# Mutating a minibinder against a GIY-YIG domain-containing protein

The target is a GIY-YIG domain-containing protein from the Parcubacteria group.

Target sequence: MFFYIYLLRSLRDERFYIGFTTDIGARLEKHNLGKVYWTKRSLPWKLVYYEAYISKMDALTREKQLKRFAKGFAQLRRRLPGTLKLQR

Starting binder sequence: QALAAVLVLLFEALRDGRSPRRRLFRRLSPSSRRAIRRFLRRSRVSLRTVLRRLRRAARQGAPLAFHATPDGFQPSFIDADGNLVPLFRR

Co-folded model of the target and the binder:
């Protein structure tokens, strides 16, 4: 079983969303069906990055780091230049 | 994509250290085997090299990462300095 941290980019307003899931495809579909409270106002969303972990704890720790530390998220954004640039 | 699933499965097995790579590869579906072989040919990298790099990343506790490009998701790992290092070049 794998645990995923994922990053979505809104195609409507270019907002970012960081999430955790065991099934990226199902979770992205749920977002884009408008069934997730925090993301439904910025539909549609595109998956732009994800990380795969064997340990749930490692994945949750990473999610927390990306959400709480501007350095962690900023560092990630700088490492995805092609995808992020194409979406502006 | 089948390649991403294959790479994650191989990474998990190598981190656990339980299965010989020969046995893992034979357990893959025919479509998964085709995906990894196509990737190896396109990237000019041997399976041995892929497994060595995955094992190194697993030993360092690094996650396997994927980022979107015009050609699809590129597999990478995050090194000790926080850099996103492509698993393969070319």
């Amino acid at each position: 079983m794998f645990f995923y941290i994922y990053l979505l980019r809104s195609l409507r307003d270019e907002r970012f969303y960081i999430g955790f899931t065991t099934d990226i495809g199902a979770r992205l579909e749920k977002h884009n069906l408008g069934k997730v409270y925090w993301t439904k106002r910025s539909l549609p969303w595109k998956l732009v990055y994800y990380e795969a972990y064997i340990s749930k704890m490692d994945a949750l720790t990473r999610e927390k780091q990306l959400k709480r530390f501007a350095k962690g998220f900023a560092q990630l954004r700088r490492r995805l230049p092609g995808t992020l640039k194409l979406q502006r | 994509q089948a390649l991403a699933a294959v790479l994650v499965l191989l990474f998990e097995a190598l981190r656990d250290g339980r299965s010989p790579r020969r046995r893992l590869f034979r357990r893959l579906s025919p479509s998964s085997r085709r995906a990894i072989r196509r990737f190896l040919r396109r990237s000019r990298v041997s399976l041995r090299t892929v497994l060595r790099r995955l094992r190194r990343a697993a030993r360092q506790g690094a996650p396997l990462a994927f980022h979107a490009t015009p050609d699809g998701f590129q597999p990478s790992f995050i090194d000790a300095d926080g850099n996103l290092v492509p698993l393969f070049r070319r």

All structures and affinity changes here come from computation, not from measurement.

## Step 1

Problem: What does Ala68→Leu do to the starting binder?

Solution: It is expected to enhance affinity, and the mutant becomes the running best. This first-strand position keeps its contact and backbone hydrogen bond with target Val48, loses a hydrogen bond to target Thr83 and now reaches target Lys46. Leucine probably buries more nonpolar surface. Elsewhere, binder Ala4 meets target Tyr50, while binder Pro70 leaves target Leu86.

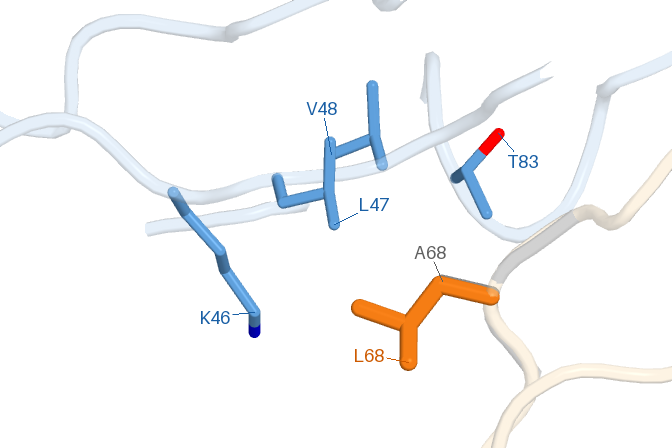
Ala68→Leu, with the old side chain gray, the new one orange, and target Lys46, Leu47, Val48 and Thr83 blue. Here and below, any dashes link polar atoms that lie close in one sampled model; the text goes by what most predictions agree on, which may be fewer bonds.

## Step 2

Problem: How does the binder fare with Ala4→Gly/Leu9→Ile in its first helix?

Solution: The pair is expected to reduce affinity and is dropped. Gly4 only grazes target Tyr50, where alanine rests against it, and Ile9 loses a faint contact with target Phe2. Glycine may also loosen the helix, outweighing new contacts from binder Leu68 and Pro70 to target Leu86.

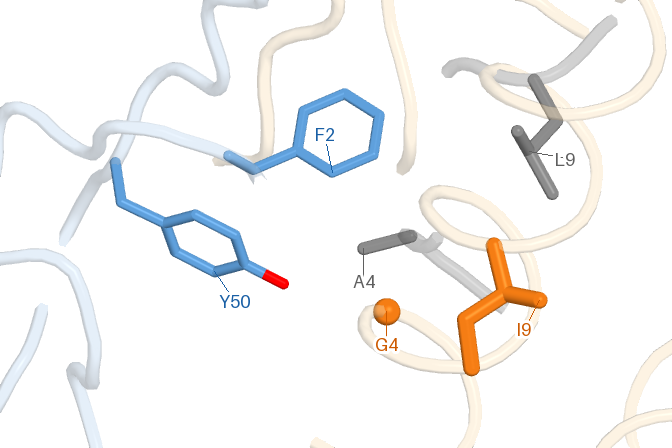
Ala4→Gly/Leu9→Ile beside target Phe2 and Tyr50.

## Step 3

Problem: What follows from Val8→Leu/Leu64→Ile in the binder?

Solution: Enhanced affinity is expected, and both mutations carry forward. In the first helix, Val8 contacts target Phe2, whereas the longer Leu8 also reaches target Tyr4 and Ala52, plausibly filling this hydrophobic patch better. First-strand Ile64 keeps the backbone hydrogen bond to target Ala52. Binder Phe11 gains contact with target Phe2 and binder Glu12 hydrogen-bonds to the target Met1 backbone, while binder Ala4 eases off target Tyr50.

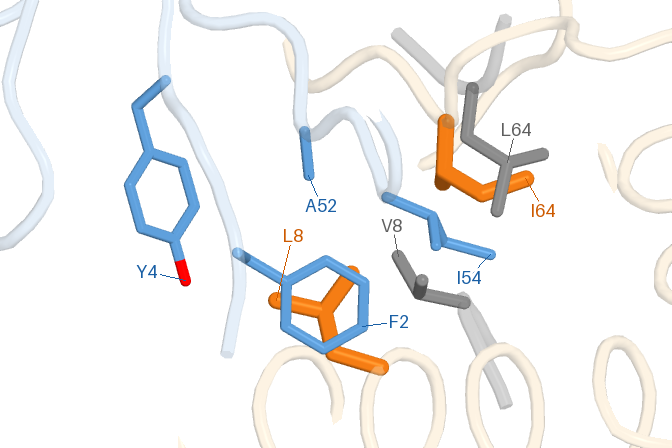
Val8→Leu/Leu64→Ile with target Phe2, Tyr4, Ala52 and Ile54.

## Step 4

Problem: How does the binder respond to Pro63→Ile/Phe66→Tyr?

Solution: This is expected to reduce affinity greatly, so the running best stands. Beforehand, loop residue Pro63 lies against target Tyr53, and first-strand Phe66 contacts target Tyr50 and pairs with its backbone. The mutant cannot be placed reliably on the target, so its contacts offer no explanation.

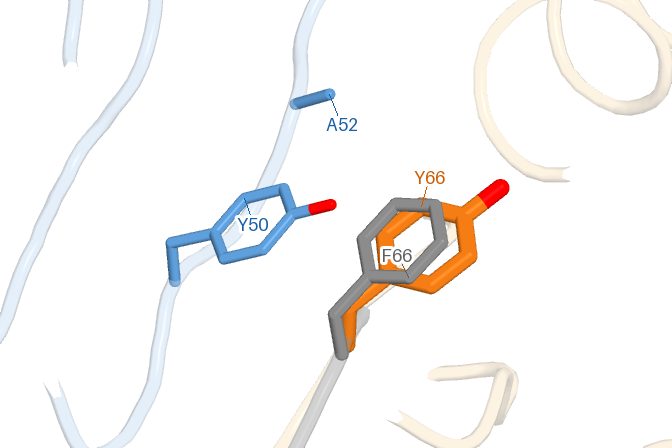
Phe66→Tyr near target Tyr50 and Ala52.

## Step 5

Problem: What is the effect of binder mutations Ser32→Gln/Leu84→Thr?

Solution: Affinity is expected to stay about level, and neither is kept. Position 32, in the third helix, makes no lasting target contact either way. In the third strand, Thr84 trades leucine's contacts with target Tyr49 and Leu80 for target Arg79, perhaps an even exchange.

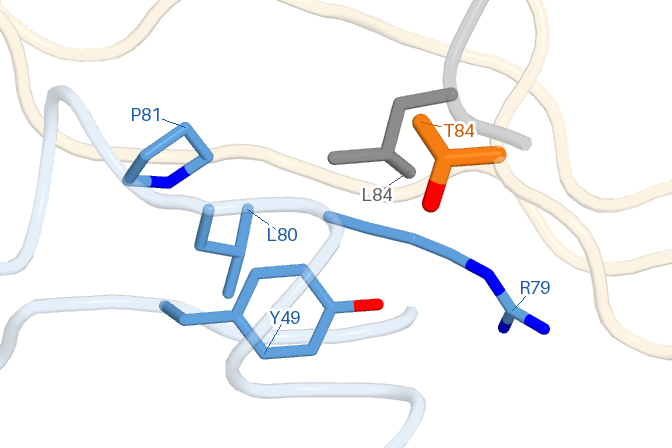
Leu84→Thr among target Tyr49, Arg79, Leu80 and Pro81.

## Step 6

Problem: What happens with the binder reversion Ile64→Leu?

Solution: Little change in affinity is expected, and Ile64 stays. Either residue bonds to target Ala52 through its backbone. This points to Leu8 as the source of the gain in step 3, although its own contact with target Ala52 lapses here without evident cost.

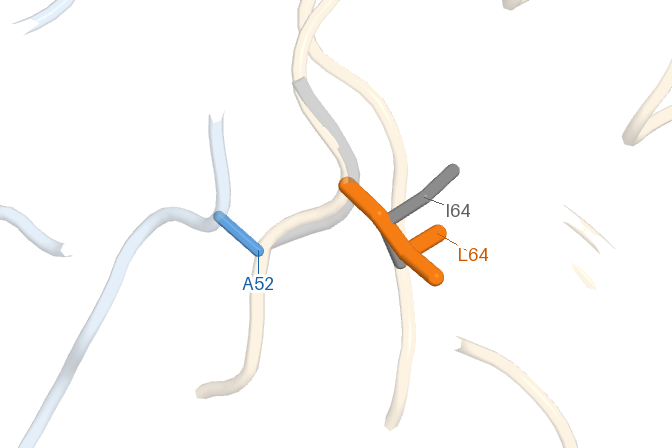
Ile64→Leu next to target Ala52.

## Step 7

Problem: How does a binder with Pro63→Ser/Asn83→His compare with the running best?

Solution: Sharply reduced affinity is expected, and the pair is discarded. Ser63 still touches target Tyr53, but third-strand His83 loses asparagine's hydrogen bond to target Arg79. Binder Gly82 also loses its bond to that arginine, and binder Phe11 leaves target Phe2 and Ile54. Removing proline's rigid ring may unsettle the interface, though neither mutation is tested alone.

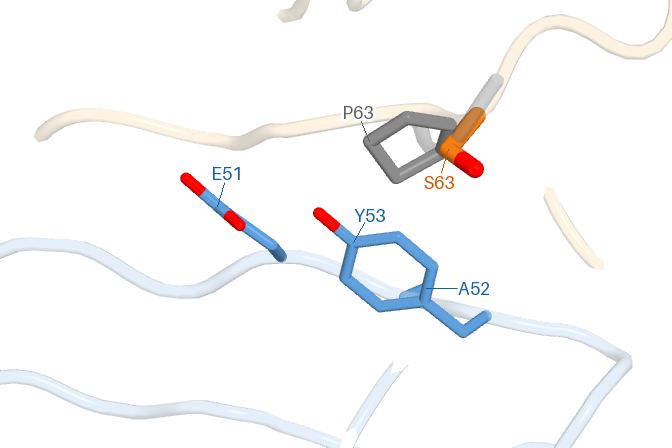
Pro63→Ser alongside target Glu51, Ala52 and Tyr53.

## Step 8

Problem: What does Phe73→Lys/Ile78→Val/Leu84→Ile do in the binder's second and third strands?

Solution: The set is expected to reduce affinity severely and is dropped. In the running best, Phe73 rests against target Leu47, Val48 and Tyr50, Ile78 only skims the target, and Leu84 meets target Tyr49 and Leu80. The mutant's position is too uncertain to assign contacts. Charged lysine on a largely nonpolar patch is a plausible but unproven cause.

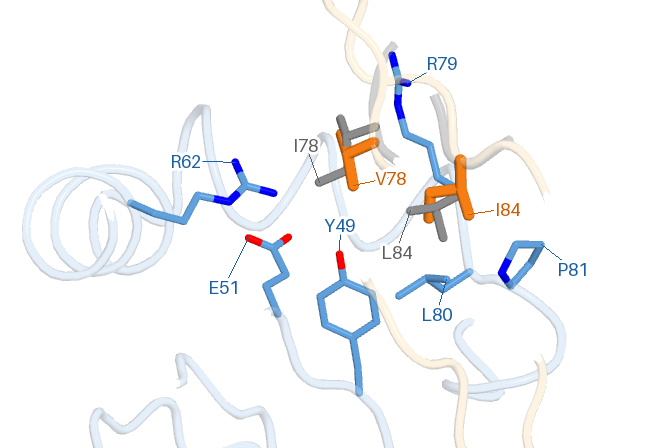
Ile78→Val/Leu84→Ile with target Tyr49, Glu51, Arg62, Arg79 and Leu80.

## Step 9

Problem: What comes of Ala4→Glu/Pro70→Glu/Phe77→Tyr in the binder?

Solution: Together they are expected to enhance affinity, and all join the running best. The contacts do not explain why. Position 4 still just brushes target Tyr50, loop position 70 and second-strand position 77 have no persistent target contact before or after, and binder Leu84 loses target Leu80.

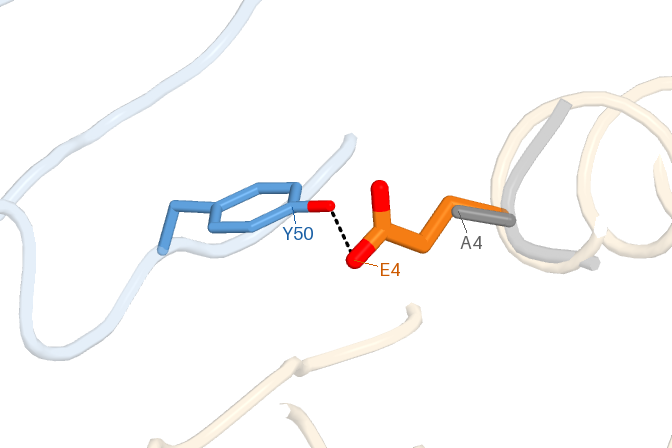
Ala4→Glu near target Tyr50.

## Step 10

Problem: How does Phe11→Tyr/His67→Gln/Asn83→Arg affect the binder?

Solution: The combination is expected to enhance affinity and is carried forward. In the first helix, Tyr11 keeps contact with target Ile54 and adds target Phe2. First-strand Gln67 retains target Leu80 but releases target Tyr49, and Arg83 loses the hydrogen bond to target Arg79. Better aromatic packing may outweigh these losses, but no single mutation can be credited.

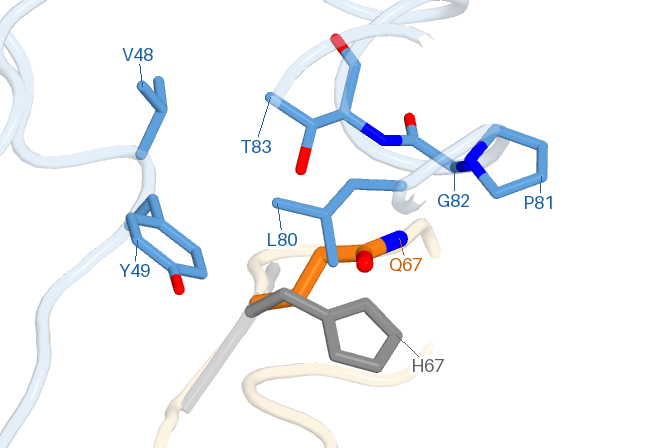
His67→Gln beside target Val48, Tyr49, Leu80 and Pro81.

## Step 11

Problem: What results from binder mutations Glu4→Val/Phe66→Tyr/Gln67→Val?

Solution: A large reduction in affinity is expected, so none is kept. Val4 and Tyr66 engage target Tyr50 much as their predecessors do, and Val67 adds target Tyr49 and Pro81 to Leu80. However, binder Tyr11 and Arg15 lose target Ile54, and binder Leu68 loses target Leu86. Tyr66 also features in step 4, hinting that its hydroxyl is poorly accommodated.

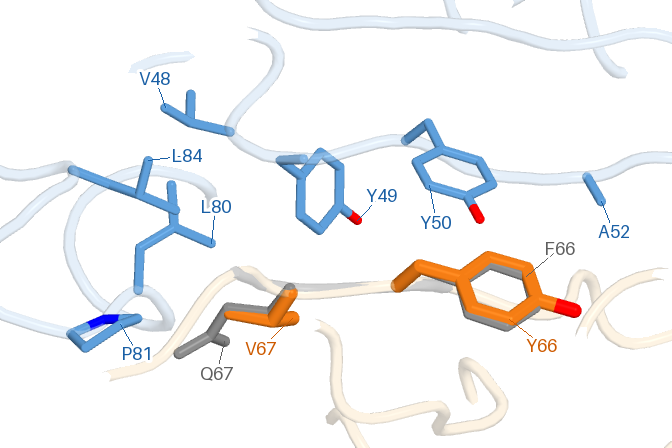
Phe66→Tyr/Gln67→Val with target Tyr49, Tyr50, Leu80 and Pro81.

## Step 12

Problem: How does the binder fare with Gln1→Met/Leu84→Thr/Pro86→Ala?

Solution: Expected affinity is essentially unchanged, and the running best stays. Binder Met1 newly grazes target Tyr50, and third-strand position 86 remains out of contact. Thr84 settles against target Arg79, which leucine only brushes, but binder Gly82 loses its hydrogen bond there, possibly cancelling any benefit.

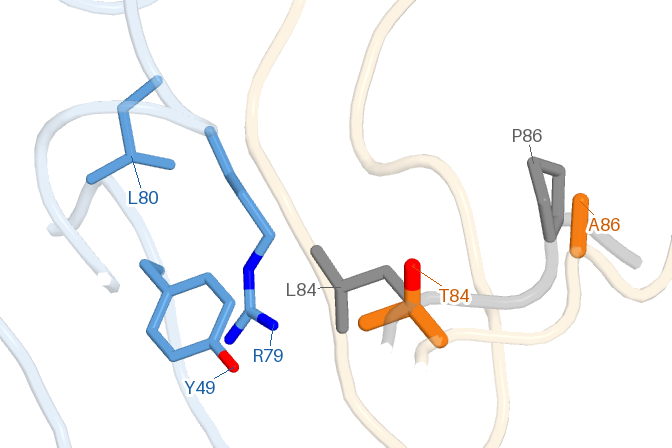
Leu84→Thr/Pro86→Ala near target Tyr49, Arg79 and Leu80.

## Step 13

Problem: What does Ser32→Gln/Arg42→Ala/Leu84→Thr do to the binder?

Solution: It is expected to leave affinity much the same and is not adopted. Third-helix positions 32 and 42 hold no stable target contact in either form. Thr84 again gains contact with target Arg79 as the bond from binder Gly82 disappears.

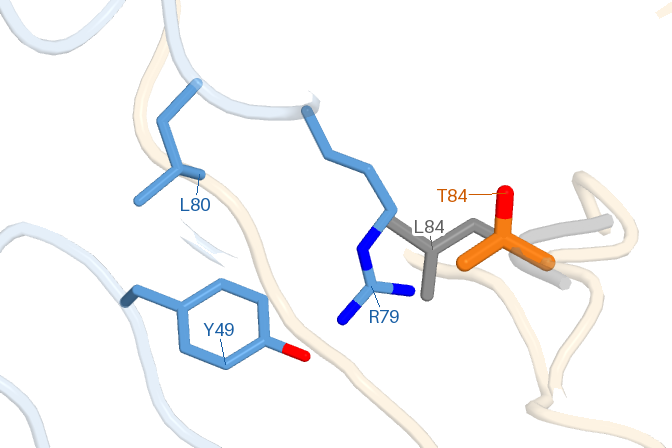
Leu84→Thr beside target Tyr49, Arg79 and Leu80.

## Step 14

Problem: What follows from Glu4→Ser/Leu8→Val/Pro63→Phe in the binder?

Solution: These mutations are expected to reduce affinity steeply and are discarded. Ser4 gains packing and a hydrogen bond with target Tyr50, and Phe63 still meets target Tyr53. But Val8 no longer reaches target Tyr4, binder Tyr11 and Glu12 leave target Phe2, and the bond to target Met1 breaks. A shorter side chain at 8, the missing proline or both may loosen the helix's hold.

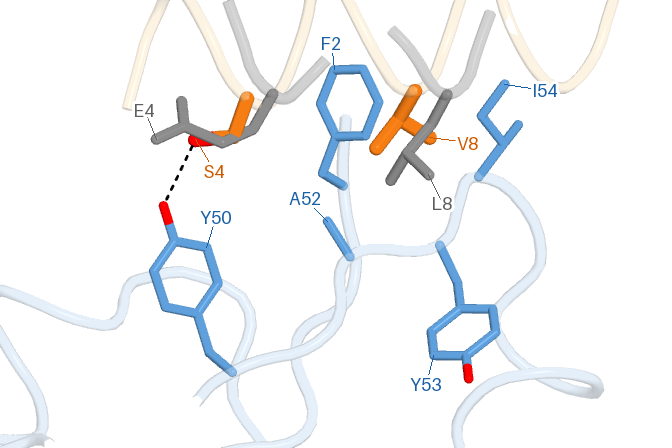
Glu4→Ser/Leu8→Val, with the old binder overlaid on the new pose, near target Phe2, Tyr50 and Ala52.

## Step 15

Problem: What does the binder mutation Leu84→Thr do alone?

Solution: No appreciable shift in affinity is expected, so Leu84 remains. Leucine lightly touches target Tyr49 and Arg79, and threonine here only skims the latter. This side chain appears to contribute little.

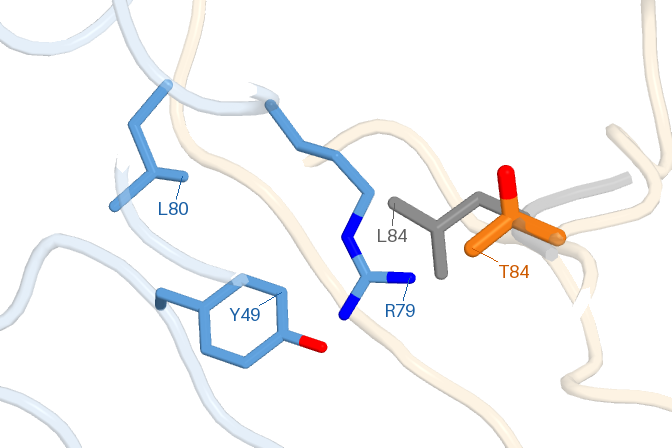
Leu84→Thr with target Tyr49, Arg79 and Leu80.

## Step 16

Problem: How does the binder respond to Pro63→Leu/Leu68→Thr?

Solution: The pair is expected to reduce affinity greatly and is dropped. Pro63 ordinarily contacts target Tyr53, and Leu68 covers target Lys46, Val48 and Leu86, but the mutant has no dependable modelled placement. A more flexible loop or a smaller, polar residue at 68 could be responsible.

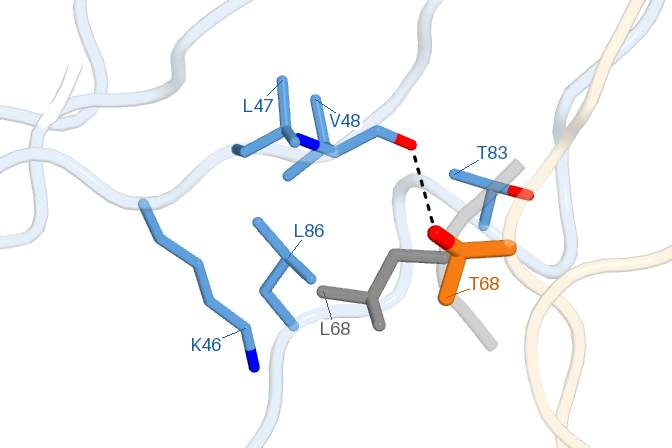
Leu68→Thr among target Lys46, Val48, Thr83 and Leu86.

## Step 17

Problem: What is the effect of Gln1→Met/Ile78→Val on the binder?

Solution: Affinity is expected to hold roughly steady, and neither is kept. Position 1 makes no lasting target contact. Ile78 leans on target Glu51, whereas the shorter valine only grazes it and target Tyr49, suggesting that this packing is dispensable.

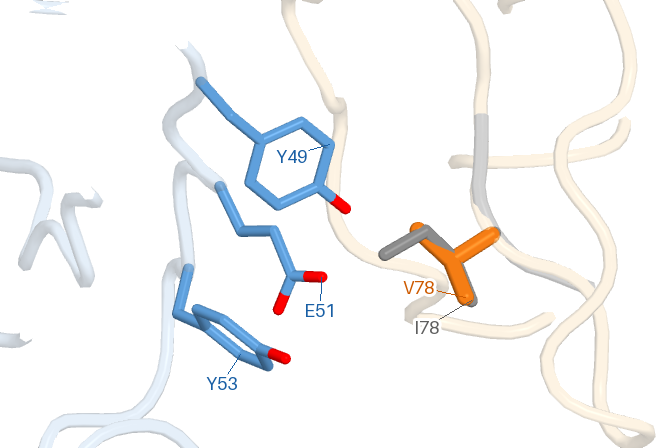
Ile78→Val near target Tyr49, Glu51 and Tyr53.

## Step 18

Problem: What comes of Ala65→Ser/Phe73→Val/Ile78→Thr in the binder's strands?

Solution: About the same affinity is expected, and the running best stands. Val73 gives up target Leu47, Val48 and Tyr50. New hydrogen bonds may compensate: Ser65 adds one to its contact with target Tyr49, Thr78 leaves target Glu51 to bond with target Arg79, and binder Glu4 bonds to target Tyr50. Losing the Phe73 ring may therefore not be enough to explain step 8.

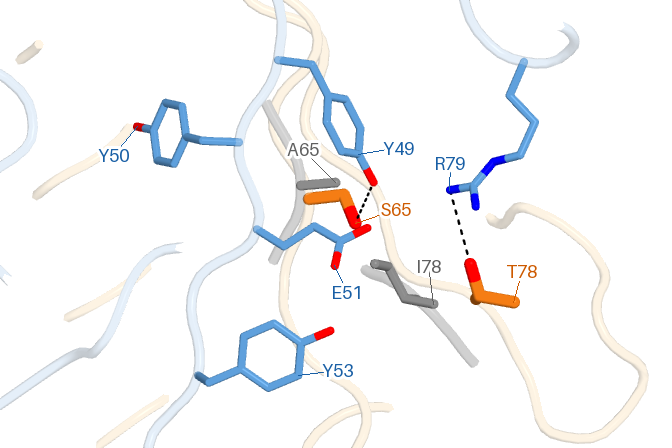
Ala65→Ser/Ile78→Thr with target Tyr49, Tyr50, Glu51 and Arg79.

## Step 19

Problem: How does Gln67→Lys/Leu68→Met/Leu84→Val affect the binder?

Solution: Reduced affinity is expected, so the set is dropped. Position 67 switches from target Leu80 to Tyr49, Met68 keeps target Lys46 and Val48 but misses Leu86, and Val84 remains marginal. Binder Phe73 also loses target Val48. Thinner coverage of these nonpolar residues may explain the decline.

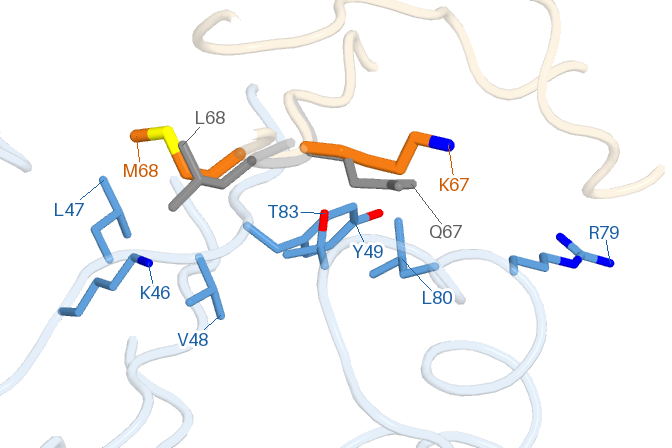
Gln67→Lys/Leu68→Met beside target Lys46, Val48, Tyr49 and Leu80.

## What this target wants

The overall best is the design from step 10, which combines the mutations of steps 1, 3, 9 and 10 and is predicted to bind far better than the start.

Final binder sequence: QALEAVLLLLYEALRDGRSPRRRLFRRLSPSSRRAIRRFLRRSRVSLRTVLRRLRRAARQGAPIAFQLTEDGFQPSYIDADGRLVPLFRR

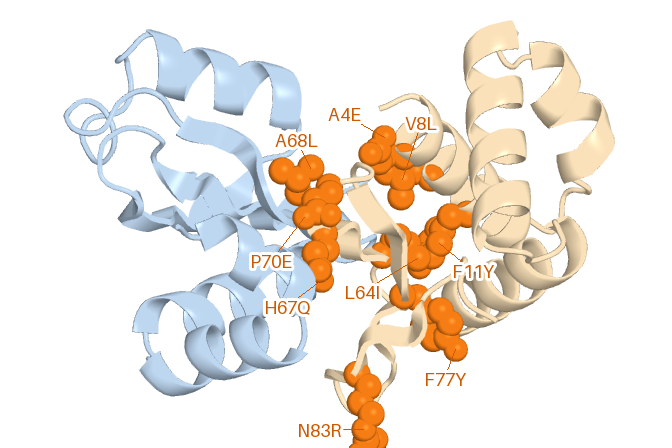
The final complex, with the target pale blue, the binder pale orange and side chains that differ from the start as orange spheres.

The predictions favor a binder strand paired with the target's, with backbone hydrogen bonds from binder positions 64, 66 and 68 to target Ala52, Tyr50 and Val48, respectively. Leucine at 68 has the most direct support, while 64 accepts leucine or isoleucine. In the binder's first helix, they favor leucine at 8, long enough to reach target Tyr4 as well as Phe2. Aromatic Tyr11, joined by Glu12 and Arg15, covers target Phe2 and Ile54. Binder Tyr11 and Gln67, which contacts target Leu80, are supported only as part of a group.

The predictions also favor keeping binder Pro63 against target Tyr53 and binder Phe66 against target Tyr50. Every design replacing either has much lower expected affinity, though always with other mutations present. With the same caveat, glycine at binder position 4, lysine at 67 or 73, and threonine or methionine at 68 look best avoided. Binder positions 1, 32, 42, 78, 84 and 86 appear more forgiving.